# Substitutions in a minibinder against a Chondromyces copper-binding protein

The target site on this Chondromyces copper-binding protein posed a mixed chemical problem: methionines and tyrosines lay among acidic residues and lysines, across strands and a loop. A binder had to cover nonpolar surface while accommodating polar groups that would otherwise bond with water.

Target sequence: MRAVFLVLFVSILCGGCERGPSAENSQKTPPAISSSAPRRTVRGVVKALPASRASVAIAHEEIPDYMKAMTMDFEVARPALLEGIKVGDTVSFTFVEAPGYRLVIEALEAAPATP

Starting minibinder, 87 residues: GSEEEVYEDEGFILFIRPYVDDEGPAAYVMLRDKKKEMYIPIRFKSEEEARRFMRKVRDRRREVREFYREYNDIDLLEEFLEKIKRQ

The two are predicted to dock like this:
């Protein structure tokens, strides 16, 4: 029951007033990724789809001032984002950098090979 | 994840990101510039090779730190790290 400490520690001590009167307190996830964190929309080719569908390997184009072209394993916010996606597909996807240097896809769709 | 998976320094961090593609499992060591907030990948054929590289960097950490402090350029640091990889 050690996990219970952590939950109690967080849920009780952080509130100023009523712990965010309109906030969602019982969900345990900290505010997921801040709405102010930069989002980037890029294109790439799906290189691997792990069975869990919790992530996807994408050979993405260079992301200016952020990341050179490479194949990177991206976490996906929801497995449903990968419905209908196959290895070899070109996709357009939107991701954000979450705490811990995690790259999380929040939106993804198949895209024409090139405009 | 252990000390072999992450190396953090004042101005940059290195961390392993394994991945799988149509040729099988592989890995990057991601070099992240803390000030510019950008990434440069260093590709390895396997997670084990990436871990071996991380040990080399840790063993030479003073040299790596002094290099980055002197040149303050993430692309030059990448070149230096590529030399370590080959040795």
């Amino acid at each position: 029951m050690r996990a219970v400490f952590l939950v109690l520690f967080v849920s009780i001590l952080c509130g100023g007033c009523e712990r965010g009167p309109s906030a969602e307190n019982s969900q345990k996830t900290p505010p997921a990724i801040s709405s102010s964190a930069p989002r980037r929309t890029v294109r790439g080719v799906v290189k691997a789809l792990p069975a869990s569908r919790a992530s996807v390997a994408i050979a993405h184009e260079e992301i200016p001032d952020y990341m050179k072209a490479m194949t990177m394993d991206f976490e996906v916010a929801r497995p449903a984002l990968l419905e209908g996606i196959k290895v070899g597909d070109t996709v357009s996807f939107t991701f954000v950098e979450a705490p811990g240097y995690r790259l999380v896809i929040e939106a993804l769709e198949a895209a024409p090979a090139t405009p | 994840g252990s000390e072999e998976e992450v190396y953090e320094d004042e101005g940059f961090i290195l961390f392993i990101r394994p991945y799988v593609d149509d040729e099988g499992p592989a890995a990057y060591v991601m070099l992240r510039d803390k000030k510019k907030e950008m990434y440069i990948p260093i590709r390895f054929k396997s997670e084990e090779e990436a871990r071996r590289f991380m040990r080399k960097v840790r063993d030479r950490r003073r040299e790596v730190r002094e290099f980055y402090r002197e040149y303050n350029d993430i692309d030059l640091l990448e070149e230096f790290l590529e030399k370590i990889k080959r040795q």

All structures and outcomes here were computed rather than measured, and real binding may differ. Each round made one substitution in the parent, the best design up to that point, and was compared with it.

## Round 1: threonine in place of Glu37

Binder Glu37, on strand 4, only grazed target Tyr66. With threonine there, computed binding went up sharply, and this variant became the parent. Thr37 packed against Tyr66, and in a shifted pose binder Tyr39 gained a backbone hydrogen bond with target Lys68. Binder Tyr28 and Tyr39 reached target Met72, while binder Met30 and Arg32 lost some packing. Threonine, compact and strand-favoring, probably let strand 4 settle against the target loop.

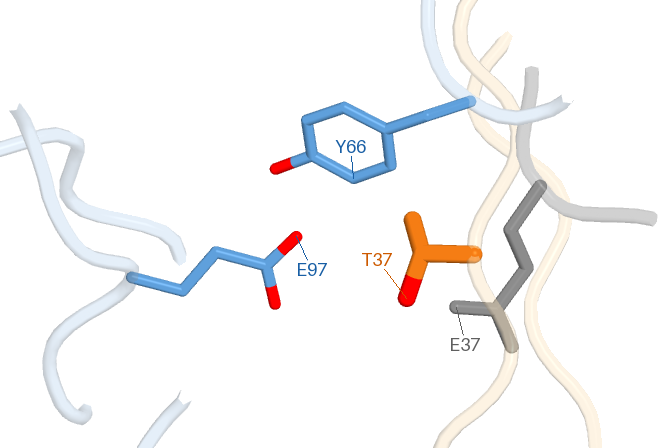
Threonine (orange) in place of binder Glu37 (gray), with target Tyr66 and Glu97 in blue. The close-ups each come from a single predicted structure, whose polar contacts are dashed; a bond that most other predictions lack is treated as absent in the text.

## Round 2: tyrosine in place of Ile40

Binder Ile40, also on strand 4, made marginal contact with target Lys68. Tyrosine was predicted to be very damaging and was discarded. The binder adopted a different pose, in which Tyr40 had no stable target contact. The larger ring may have been incompatible with the parent's arrangement.

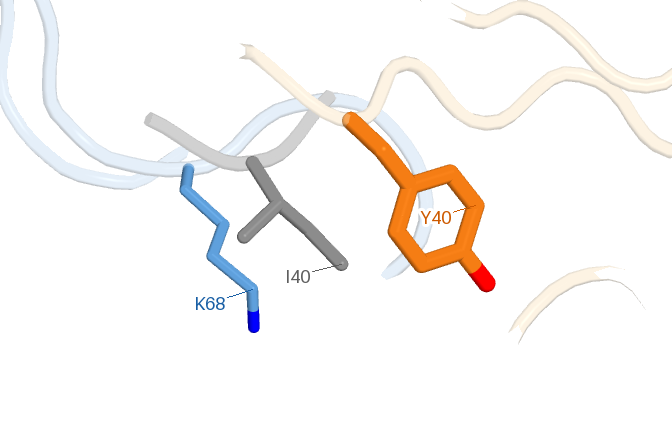
Tyrosine in place of binder Ile40, with target Lys68.

## Round 3: alanine in place of Tyr28

From strand 3, binder Tyr28 lay against target Met70, Thr71 and Met72 and hydrogen-bonded to the Thr71 backbone. Alanine left computed binding about level, and the parent was kept. Ala28 only brushed the methionines, and binder Tyr19 lost its packing with Thr71. Despite its contacts, the ring was apparently dispensable.

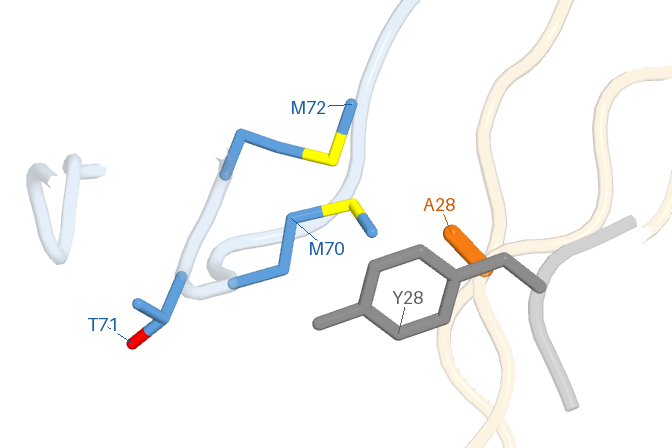
Alanine in place of binder Tyr28, with target Met70, Thr71 and Met72.

## Round 4: glutamate in place of Arg17

Binder Arg17, on strand 2, scarcely reached target Asp73. The charge reversal was predicted to be harmless but offered no gain and was not retained. The pose shifted, and Glu17 formed a salt bridge and packed with target Arg2. Such pairs often add little, because both charges must give up some water.

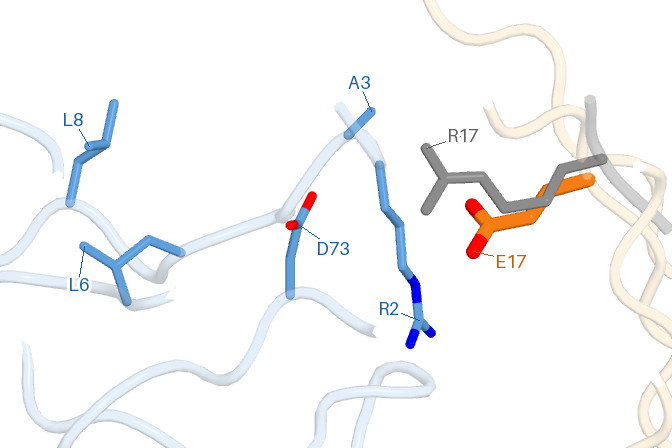
Glutamate in place of binder Arg17, with target residues including Arg2 and Asp73.

## Round 5: valine in place of Ile13

Binder Ile13, on strand 2, rested against target Tyr101. The valine variant was about equal by the score, so isoleucine stayed. Val13 still packed against the ring, suggesting that a slightly smaller branched hydrocarbon sufficed.

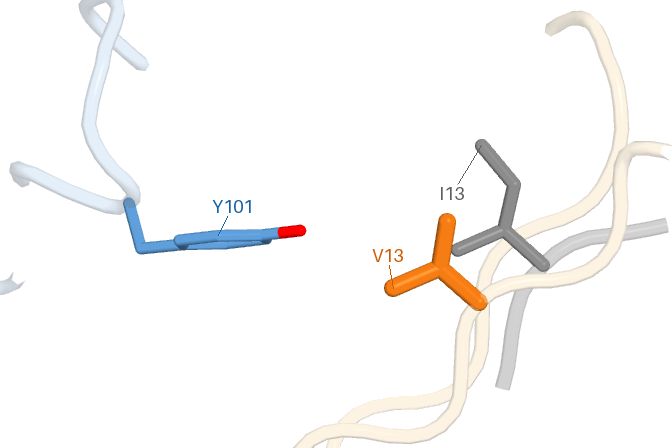
Valine in place of binder Ile13, with target Tyr101.

## Round 6: leucine in place of Met30

Binder Met30, on strand 3, also packed against target Tyr101. Leucine was predicted to be tolerated, without benefit, and the parent stood. Leu30 made only glancing contact with the ring, so close packing from this position probably contributed little.

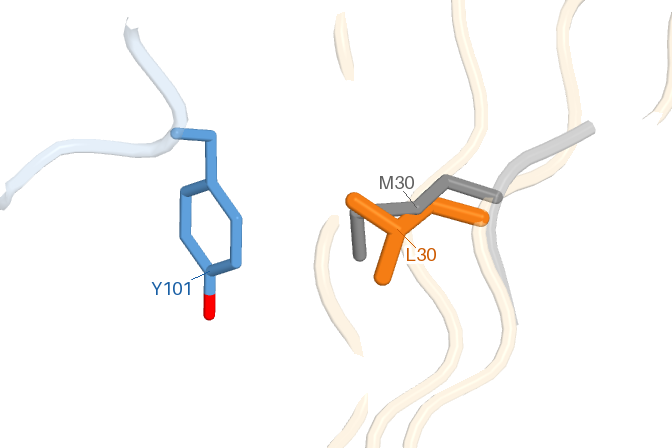
Leucine in place of binder Met30, with target Tyr101.

## Round 7: phenylalanine in place of Pro41

Binder Pro41, on strand 4, sat against target Lys68 and Met70. Phenylalanine was expected to reduce affinity greatly and was rejected. It packed with target Met67 and Met70 in a shifted pose. Binder Tyr39 lost its backbone bond to Lys68 and its contact with target Met72, and binder Tyr28 lost its bond to target Thr71. The bulky ring likely displaced strand 4 from its pairing.

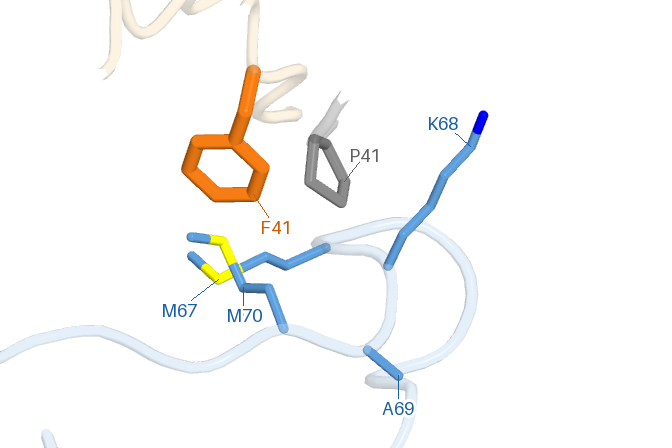
Phenylalanine in place of binder Pro41, with target Met67, Lys68, Ala69 and Met70.

## Round 8: proline in place of Thr37

Binder Thr37 packed against target Tyr66 in the parent. Computed binding went down steeply with proline, so threonine remained. Pro37 merely skimmed target Asp65 and Tyr66. The shifted pose gained some packing elsewhere, but its losses included binder Tyr39's backbone bond to target Lys68 and binder Asp22's salt bridge to target Lys47. Proline's constrained backbone probably distorted the strand.

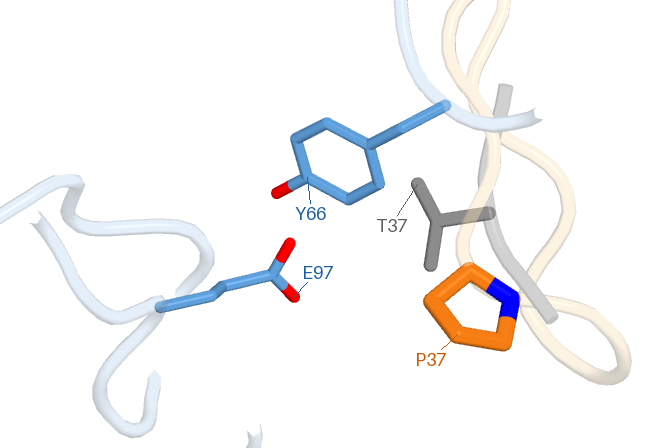
Proline in place of binder Thr37, with target Tyr66 and Glu97.

## Round 9: tryptophan in place of Thr37

Binder Thr37, still against target Tyr66, was next exchanged for tryptophan. This variant was far inferior by the score and was dropped. It could not be placed reliably on the target, leaving its contacts unknown. Together with glutamate and proline, it suggested that this position suited a compact, uncharged residue compatible with a strand.

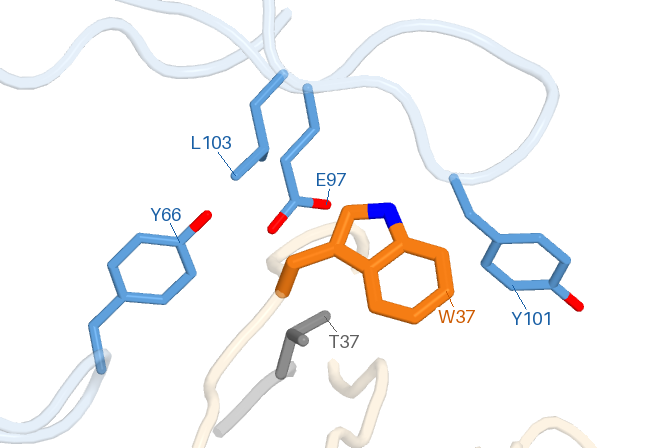
Tryptophan in place of binder Thr37, overlaid on the parent's pose, with target Tyr66, Glu97, Tyr101 and Leu103.

## Round 10: glutamate in place of Ile13

Binder Ile13 offered a nonpolar surface to target Tyr101. Glutamate was predicted to be very harmful and was not kept. Glu13 hydrogen-bonded to Tyr101 instead of packing against it, and the pose shifted. Binder Arg17 gained target contacts, while binder Arg32, Tyr39 and Pro41 lost some. Since valine was tolerated, the likely cost was putting a charge where hydrocarbon had covered the ring.

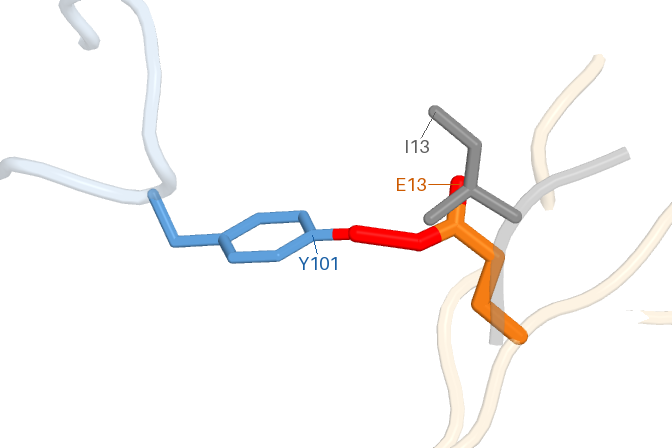
Glutamate in place of binder Ile13, with target Tyr101.

## Round 11: phenylalanine in place of Arg61

Binder Arg61, on helix 1, had no persistent contact with the target. Phenylalanine was expected to enhance affinity, and the variant became the parent, with Thr37 carried along. Phe61 had no persistent contact either. Binder Tyr39 gained packing with target Glu97, while binder Tyr19 lost its packing with target Thr71 and binder Tyr28 its hydrogen bond to that residue. These changes did not explain the gain, which may have arisen within the binder's fold.

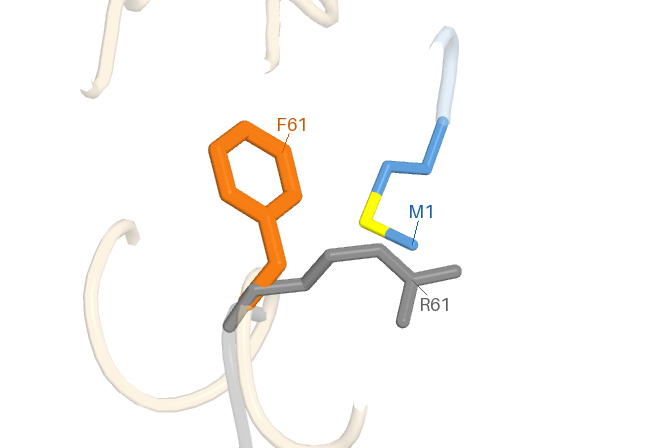
Phenylalanine in place of binder Arg61, with target Met1.

## Round 12: threonine in place of Arg32

Binder Arg32, on strand 3, formed a salt bridge with target Glu97. Computed binding was essentially unchanged with threonine, and the parent was retained. Thr32 made no lasting target contact, implying that the bridge gave little net benefit.

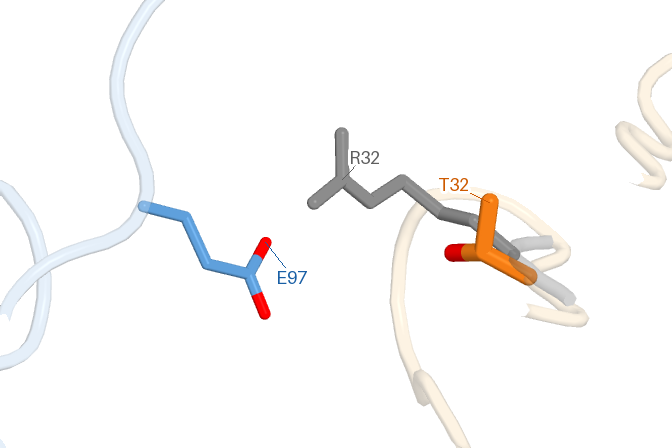
Threonine in place of binder Arg32, with target Glu97.

## Round 13: lysine in place of Arg32

The same binder arginine, paired with target Glu97, was changed to lysine. By the score, variant and parent were comparable, and arginine stayed. Lys32 preserved the salt bridge, although binder Tyr39 lost contact with target Met72. As with threonine, the position appeared permissive.

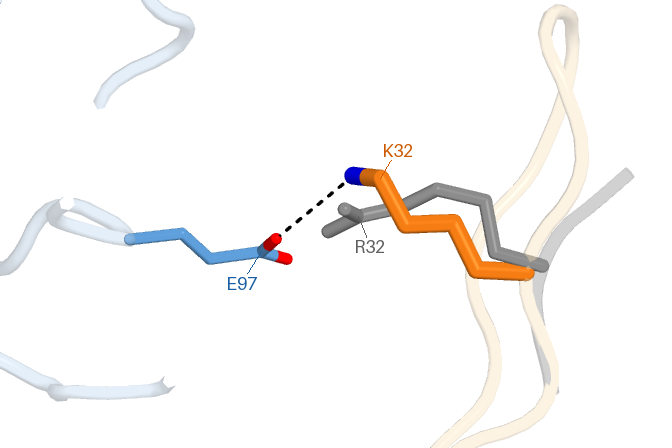
Lysine in place of binder Arg32, with target Glu97.

## Round 14: proline in place of Tyr39

Binder Tyr39, on strand 4, paired its backbone with those of target Tyr66 and Lys68. It also packed against target Tyr66, Met67, Met72, Glu97 and Leu103 and hydrogen-bonded to Glu97. Proline was predicted to be severely damaging and was discarded. No dependable pose emerged. Proline lacks both the aromatic ring and the backbone amide hydrogen, and either loss could have been responsible.

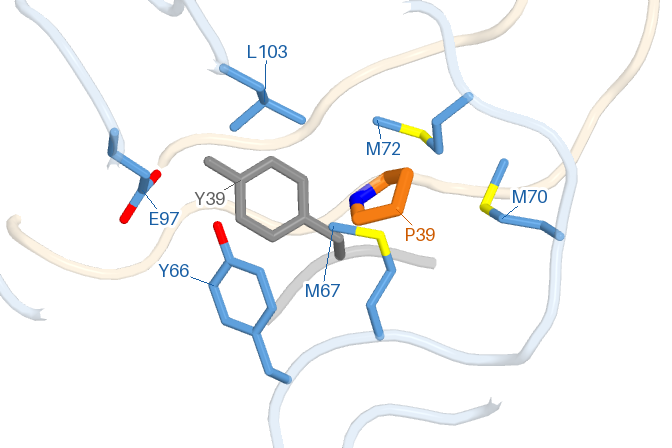
Proline in place of binder Tyr39, with target Tyr66, Met67, Met70, Met72, Glu97 and Leu103.

## Round 15: valine in place of Ile13

Binder Ile13, against target Tyr101, was again shortened to valine, now in the parent carrying Phe61. Predicted affinity hardly moved, and the substitution was not adopted. Val13 kept the packing, while binder Arg32 lost its salt bridge to target Glu97, again suggesting that this pair was optional.

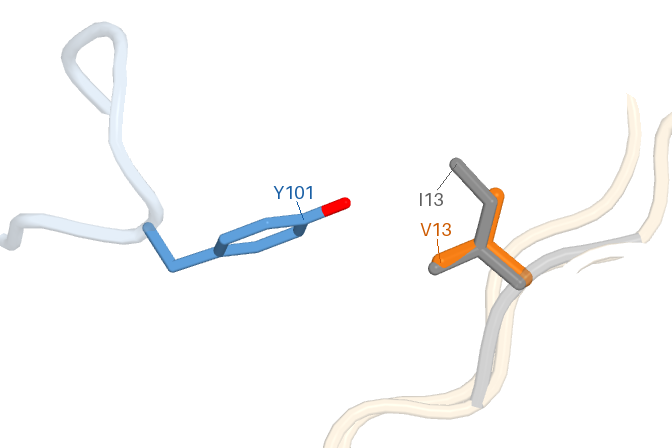
Valine in place of binder Ile13, drawn with target Tyr101.

## Round 16: aspartate in place of Glu4

Binder Glu4 lay in a loop without stable target contact. Aspartate was predicted to be neutral, and the parent was unchanged. Asp4 did not engage the target either, so shortening the side chain while keeping its charge probably altered little.

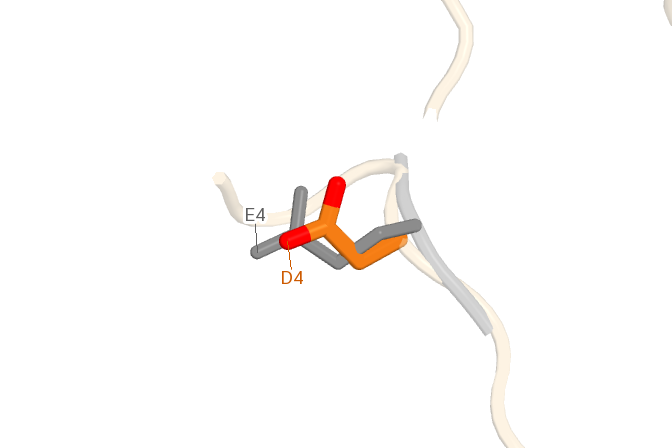
Aspartate in place of binder Glu4, with the parent overlaid on the new pose and no target residue near enough to draw.

## The final design and what the target favors

The best design carried threonine in place of Glu37 and phenylalanine in place of Arg61. It was far superior to the start by the score, and its interface was predicted with confidence.

Final sequence: GSEEEVYEDEGFILFIRPYVDDEGPAAYVMLRDKKKTMYIPIRFKSEEEARRFMRKVRDRFREVREFYREYNDIDLLEEFLEKIKRQ

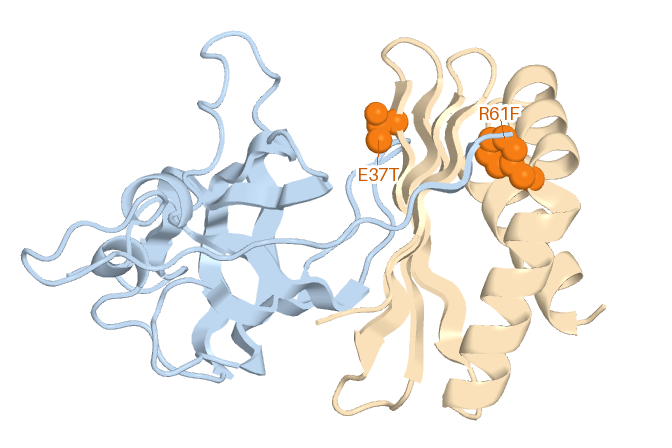
The final complex, with the target in pale blue, the binder in pale orange and the substituted side chains as orange spheres.

The predictions favored an interface built on binder strand 4, with Tyr39 backbone-paired to the target loop and packed among target Tyr66, Met67, Met72 and Leu103. Around it, they preferred compact residues: threonine at binder position 37, isoleucine at 40 and proline at 41. They also favored a branched nonpolar residue at binder position 13 against target Tyr101, which binder Val6, Phe15 and Met30 helped cover. Phenylalanine at binder position 61 was predicted to be helpful, presumably indirectly.

On binder helix 2, Ile74 covered the target loop, and Asp75 and Glu78 formed salt bridges with target Lys68, but these positions were untested. Binder positions 4, 17, 28, 30 and 32 tolerated the substitutions tried, and making or removing a peripheral salt bridge mattered little. The predictions disfavored large aromatic residues at binder positions 37, 40 and 41, proline at 37 or 39, and glutamate at 13 or 37, beside the target's tyrosines.